The target was a metal-dependent transcriptional regulator from Clostridia.

Target sequence: MKIRKSAEDYLEMILMLREQKGIVRSIDIATALSVTKPSVSFAMKQLRENGYILMDENNFITLTESGQEIAQRIYDRHQTLTRLLIRLGVSPAQAREDACKIEHDISSETFEAIRKHEAQRSPAQDGAPDGPGA

Starting minibinder sequence: SFIREMRRQLDRAETLEELKWIQADYGQDIYKAAQALPPDRRRAAFAAEEEVIAALENSPDNAESIREIKRLFRALLRLLQ

In silico complex, binder last:
């Protein structure tokens, strides 16, 4: 089933909140994404029915294996775009915000071109004193 | 603005599942647009959104329900313009 853009946003936010807070509830998502509680509750039902999340008896939200894979992919794209924008001179806060806006609107082809461009700039060019070793 | 694109998607939707995803897709845009309204219209916009969500959750997947849900969505969008 083809994943929708909004589902990607929700799944990425769930991943990030879990790493940040350890537990995730609908109210945490509503606050983070600026969405009403009824709208988040509805979206979580859609994600659960499509097999991307589980909700336990305390209404704590966890990612399924498929939800985790999608969330991790989008998160990694977000980080790649953020690093690109920072290297272009954008402030870290603005870069994070803009990366979030960009990641859903560009094609996989465009993202891969960006990723390859960023990889060609080798971490050693950033002046890392100890280098990664591999 | 998201309103023109959302209307186009509503016009093309043929199933309840498509309408459910339209609500999920535009929740952030609806929230931000409603927050920018004067308090009385803001309350009306959020109430209209809740009515849409209730219809999505309680309606069968048939043409009559789809038409009704589309009407509710369009009423919400008029409040946000």

All structures and outcomes here were predicted by computation, and none was verified in the laboratory.

## Candidate 1

E17T+E49H+E50V was predicted to weaken binding greatly relative to the starting design. Binder Glu49 had hydrogen-bonded to target Thr36, Glu50 had rested against target Pro38, and Glu17 had grazed target Gln46 and Asn50. The model could not place the edited binder reliably, so loss of the hydrogen bond was only a possible cause.

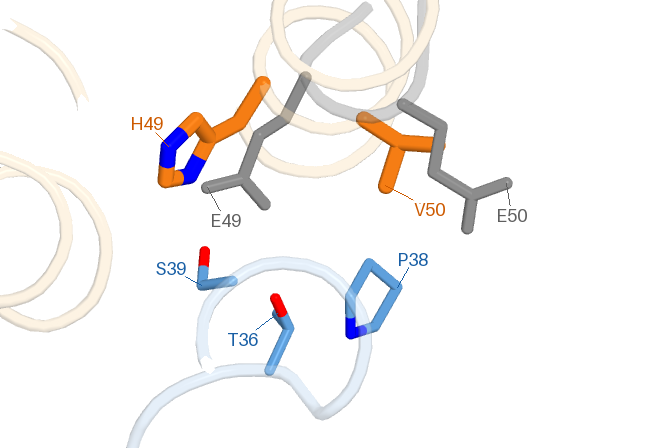
E49H and E50V near target Thr36, Pro38 and Ser39, with old side chains gray, new ones orange and target residues blue. These views use one predicted model apiece and draw its polar contacts as dashes; the text counts only contacts that most of the models share.

## Candidate 2

For K20V+W21Y+Y31L, the predicted effect was strongly negative. All three sites lay on binder helix 2, where Lys20 had met target Phe42 and Gln46, Trp21 target Arg4, Ala7 and Gln46, and Tyr31 the target loop from Ser34 to Thr36. Smaller side chains may have covered these surfaces poorly, but no dependable complex emerged.

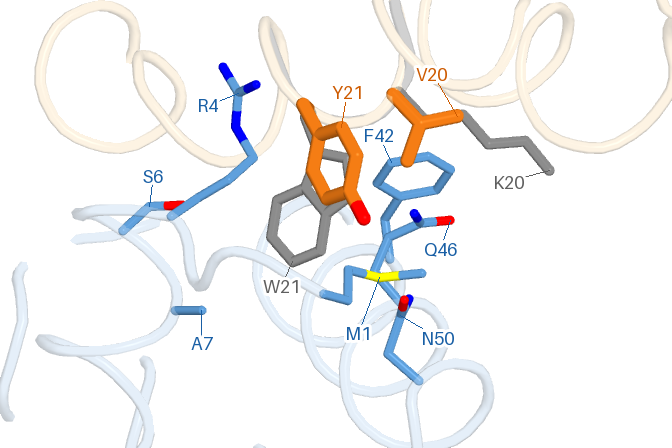
W21Y and K20V, laid onto the earlier pose, near target Arg4, Ala7, Phe42 and Gln46.

## Candidate 3

G27A left predicted binding essentially unchanged and was not kept. Like the glycine in helix 2, alanine only brushed target Val35 and Ser39, so the extra methyl group apparently added little.

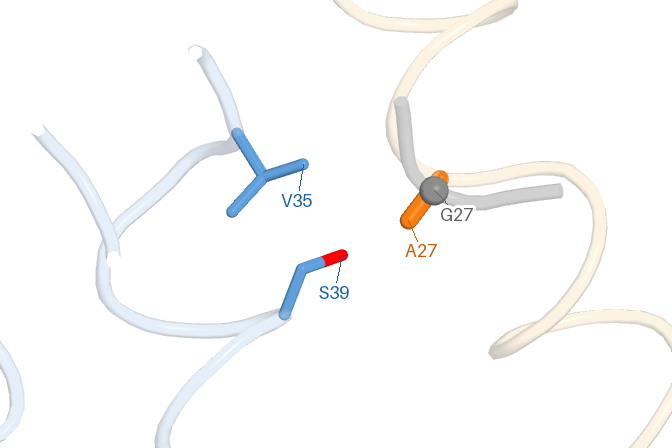
G27A beside target Val35 and Ser39.

## Candidate 4

With W21H+Y31M+E57I, the design was far less likely to bind, by the model. The edits replaced both interface aromatics of helix 2, along with helix 3's Glu57, which had touched target Phe42. The new binding geometry was uncertain, although the result, like that of candidate 2, suggested that one or both large rings mattered.

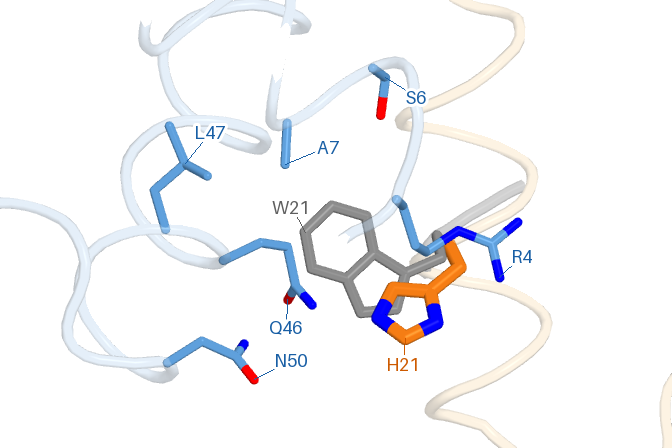
W21H, laid onto the earlier pose, near target Arg4, Ala7 and Gln46.

## Candidate 5

K20R+D25T+Q28V had a large negative predicted effect. Binder Asp25 had formed a salt bridge with target Arg4 and a hydrogen bond with target Ser6, while binder Gln28 had bonded to the backbone of target Leu33. Threonine lacks the charge and valine the amide for those roles, but with no reliable pose and Lys20 also changed, the cause remained open.

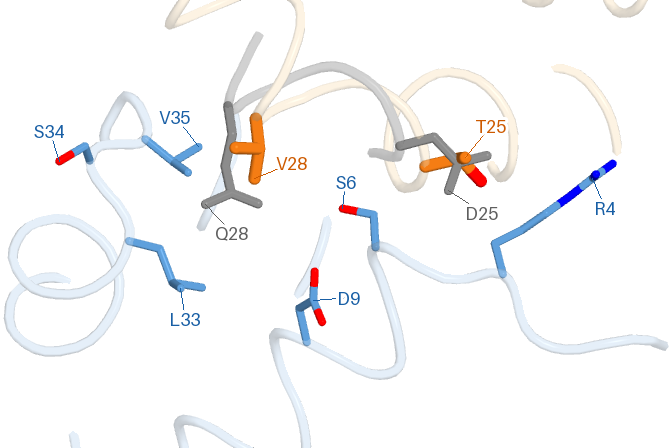
Q28V and D25T near target Arg4, Ser6, Leu33 and Val35.

## Candidate 6

The predicted effect of L56V was neutral, and the edit was set aside. Both side chains reached target Phe42 from helix 3, suggesting that a shorter hydrophobic residue sufficed.

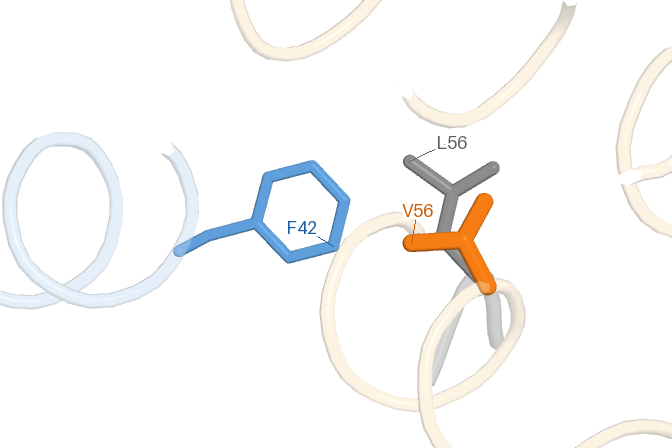
L56V beside target Phe42.

## Candidate 7

D25W was predicted to weaken binding sharply. A bulky, neutral ring replaced the carboxylate that had engaged target Arg4 and Ser6, and the model no longer settled on a binding mode. Crowding, perhaps compounded by the lost polar contacts, was a plausible reason.

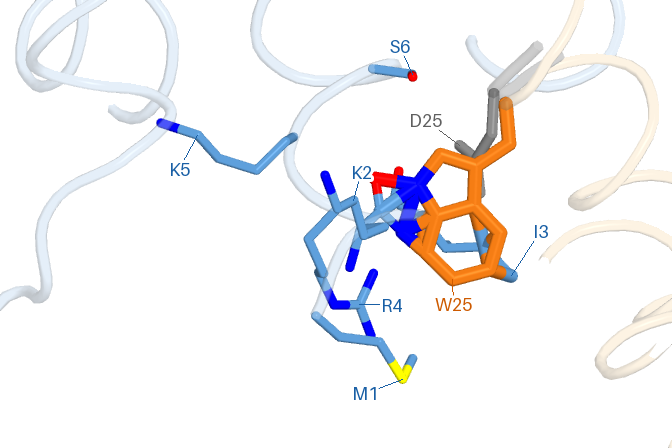
D25W beside the target segment from Met1 to Ser6.

## Candidate 8

K20Q+E50G made the design less likely to bind, by the model. Glycine removed the side chain that had met target Pro38 and may have loosened helix 3, while glutamine shortened the one lying along target Phe42 and Gln46. The complex was too uncertain to reveal new contacts.

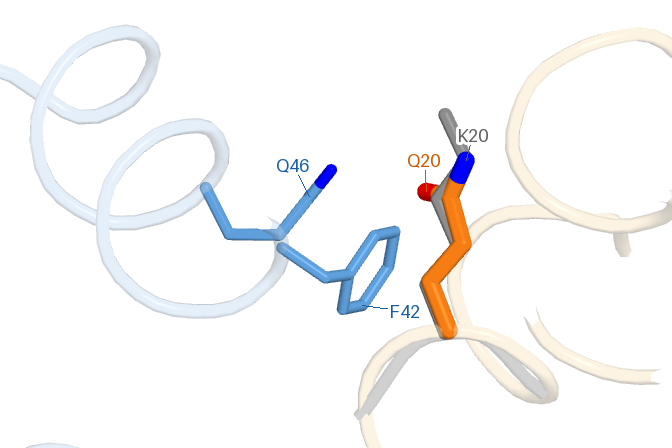
K20Q near target Phe42 and Gln46.

## Candidate 9

Q23M was predicted to strengthen binding, and this candidate replaced the starting design as the current lead. The helix 2 residue contacted target Phe42 both before and after. Methionine's flexible, nonpolar side chain probably suited the aromatic ring better than glutamine's amide.

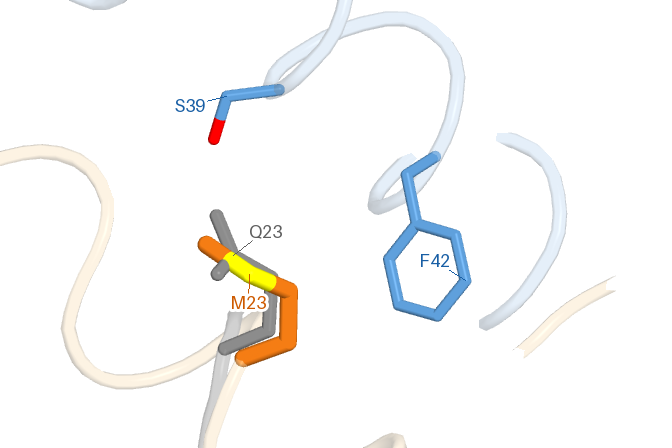
Q23M near target Ser39 and Phe42.

## Candidate 10

Adding Q9D+A24V had a positive predicted effect, and both edits were carried forward. On binder helix 1, Asp9 turned a glancing contact with target Arg4 into a salt bridge. On helix 2, where alanine had scarcely reached the target, Val24 nestled against target Tyr10, Phe42, Ala43 and Gln46. Among other shifts, binder Glu17 gained a hydrogen bond to target Gln46, and binder Asp25 lost its side-chain bond to target Ser6. Charge pairing, fuller packing or both could have produced the gain.

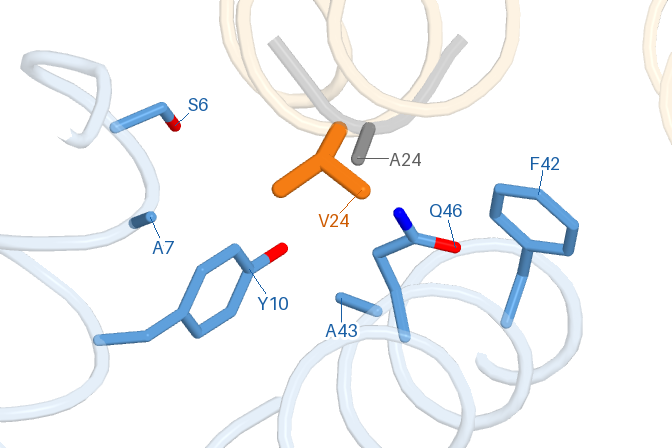
A24V among target Tyr10, Phe42, Ala43 and Gln46.

## Candidate 11

E17M+I22N made no clear difference to predicted binding, and the current lead stood. Binder Met17 gave up glutamate's hydrogen bonds to target Gln46 and Asn50, while Asn22 came just within reach of target Arg4. Those bonds therefore seemed dispensable.

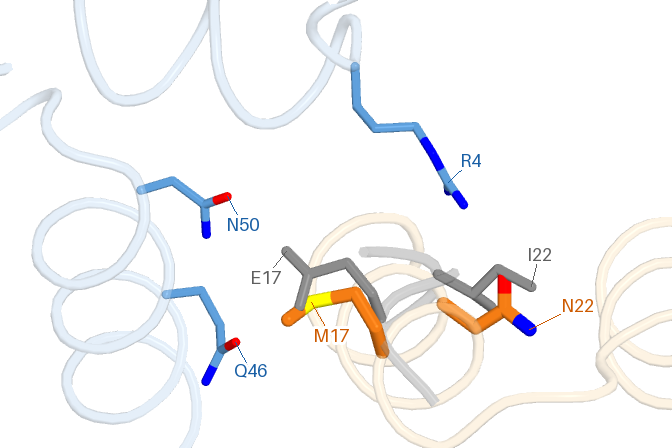
E17M and I22N near target Arg4, Gln46 and Asn50.

## Candidate 12

With D25T, the design was about as likely to bind as the current lead, by the model, and the edit was dropped. Threonine kept a backbone hydrogen bond to target Ser6 but lost the salt bridge to target Arg4, and binder Glu17 and Trp21 lost contacts with target Gln46. The charge thus appeared optional in this background, pointing to bulk as the likelier problem with D25W.

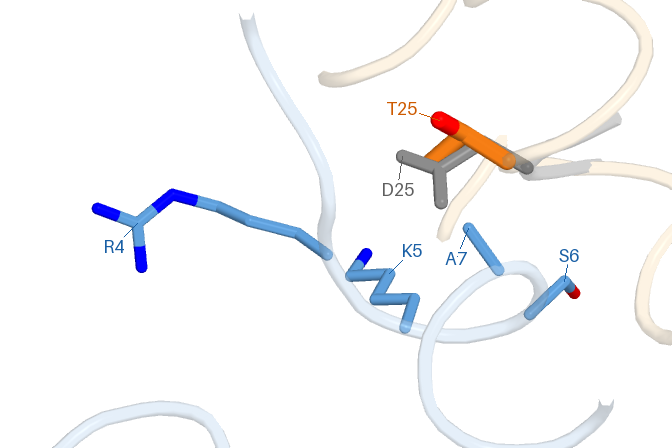
D25T beside target Arg4, Lys5, Ser6 and Ala7.

## Candidate 13

Q28R+E57L+N62T had a neutral predicted effect and was not adopted. Binder Arg28 gained a salt bridge with target Asp9 but lacked glutamine's bond to the target Leu33 backbone. Binder Leu57 lay against target Phe42 and Lys45, forfeiting glutamate's salt bridge to that lysine, while loop position 62 still made no lasting contact. Gains and losses may have cancelled.

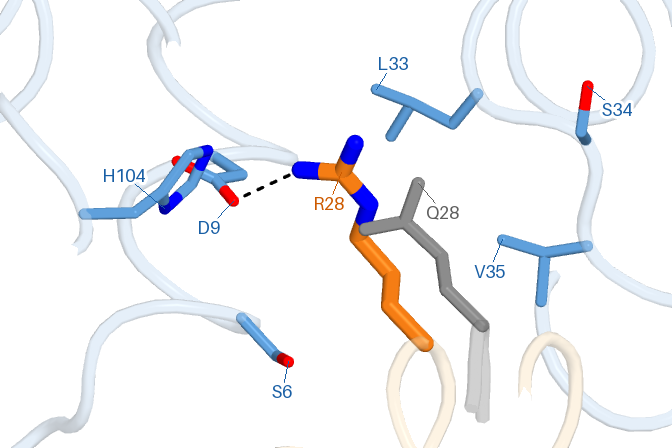
Q28R near target Asp9, Leu33 and Val35.

## Candidate 14

Q28R+D29N+L37M was predicted to strengthen binding, and all three edits entered the current lead. This time binder Arg28 paired with target Asp9 while preserving both the hydrogen bond to the target Leu33 backbone and the contact with target Val35. Binder Asp25 also exchanged its backbone bond to target Ser6 for a side-chain one. Binder positions 29 and 37 had no consistent target contact before or after, making arginine the most visible explanation, although indirect help from the other edits could not be excluded.

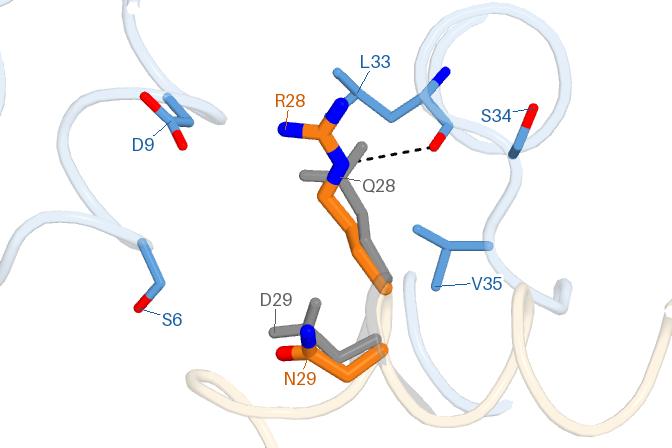
Q28R and D29N near target Ser6, Asp9, Leu33 and Val35.

## Candidate 15

The predicted effect of K20R+E49D+L56S was strongly negative. Binder Arg20 still met target Phe42 and Gln46, and Ser56 still touched that phenylalanine, though with less nonpolar surface. The shorter binder Asp49 lost the hydrogen bond to target Thr36, a plausible contributor, and binder Glu17 lost its bond to target Gln46.

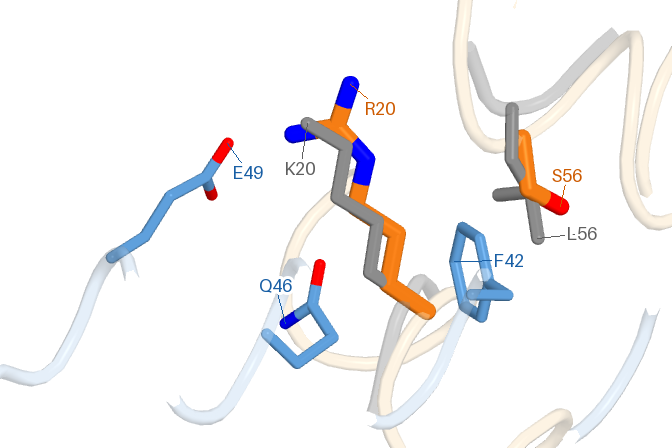
K20R and L56S near target Phe42, Gln46 and Glu49.

## Candidate 16

K20M+E49D left the design far less likely to bind, by the model. Binder Met20 retained lysine's partners, but Asp49 bonded to target Ser39 instead of Thr36, and Glu17 again released target Gln46. Together with candidate 15, this suggested that glutamate's reach mattered at binder position 49, although both candidates also replaced Lys20.

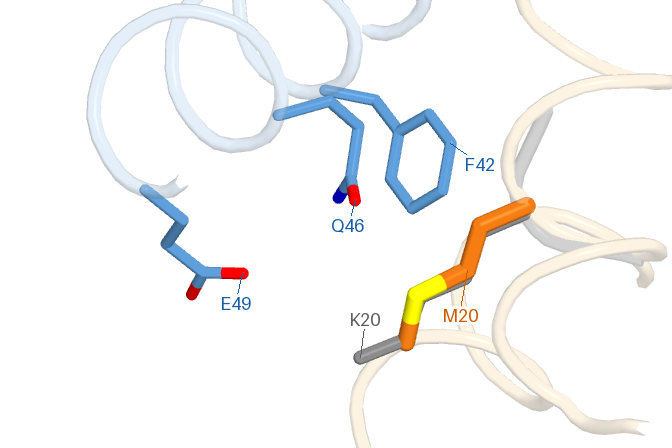
K20M near target Phe42, Gln46 and Glu49.

## Candidate 17

W21L+V24H+R28E was predicted to weaken binding severely. Binder Leu21 kept only target Arg4 among tryptophan's partners, and His24 gained a hydrogen bond to target Gln46 but lost touch with target Tyr10. Binder Glu28 lost both polar contacts made by arginine, and its negative charge was probably repelled by target Asp9. The three contributions could not be separated.

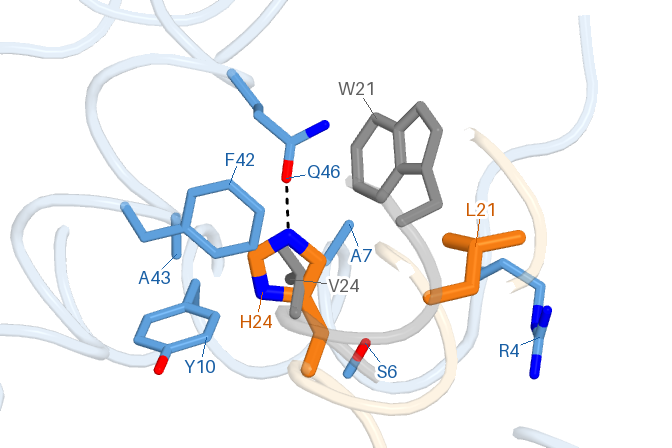
V24H and W21L near target Arg4, Tyr10, Phe42 and Gln46.

## Final design and target preferences

The best design was candidate 14, carrying Q9D+Q23M+A24V+Q28R+D29N+L37M. Its interface was modelled with confidence, and it was predicted to be far more likely to bind than the starting design.

Final sequence: SFIREMRRDLDRAETLEELKWIMVDYGRNIYKAAQAMPPDRRRAAFAAEEEVIAALENSPDNAESIREIKRLFRALLRLLQ

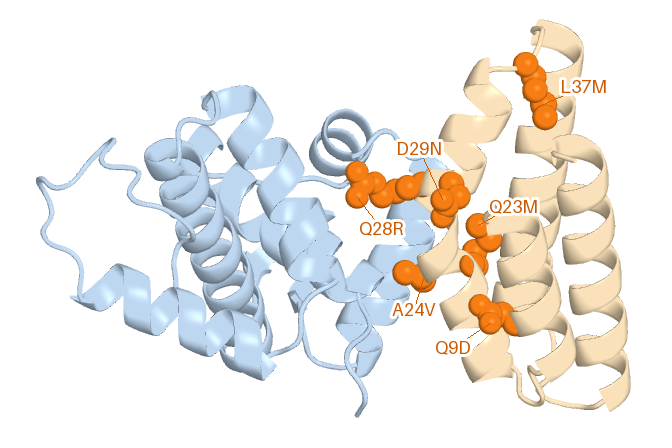
The final complex, with the target pale blue, the binder pale orange and side chains that differ from the start as orange spheres.

The predictions favored nonpolar coverage of target Phe42 and its surroundings by binder helices 2 and 3: methionine at 23, valine at 24, isoleucine at 53, and leucine or valine at 56. Around this patch, they favored binder Arg28 reaching target Asp9 and the Leu33 backbone, binder Glu49 reaching target Thr36, and possibly binder Glu57 pairing with target Lys45. Binder position 25 accepted a small polar residue, aspartate or threonine. Only Q23M showed a gain in isolation, and the salt bridge from binder Asp9 was not among the final design's contacts.

The predictions disfavored tryptophan at binder position 25 and, within a combined edit, a negative charge at 28. Every candidate that replaced binder Lys20, Trp21, Tyr31, Glu49 or Glu50 also fared worse. Those replacements always came with others, but on balance the model favored keeping the lysine, both large aromatic rings and both glutamates.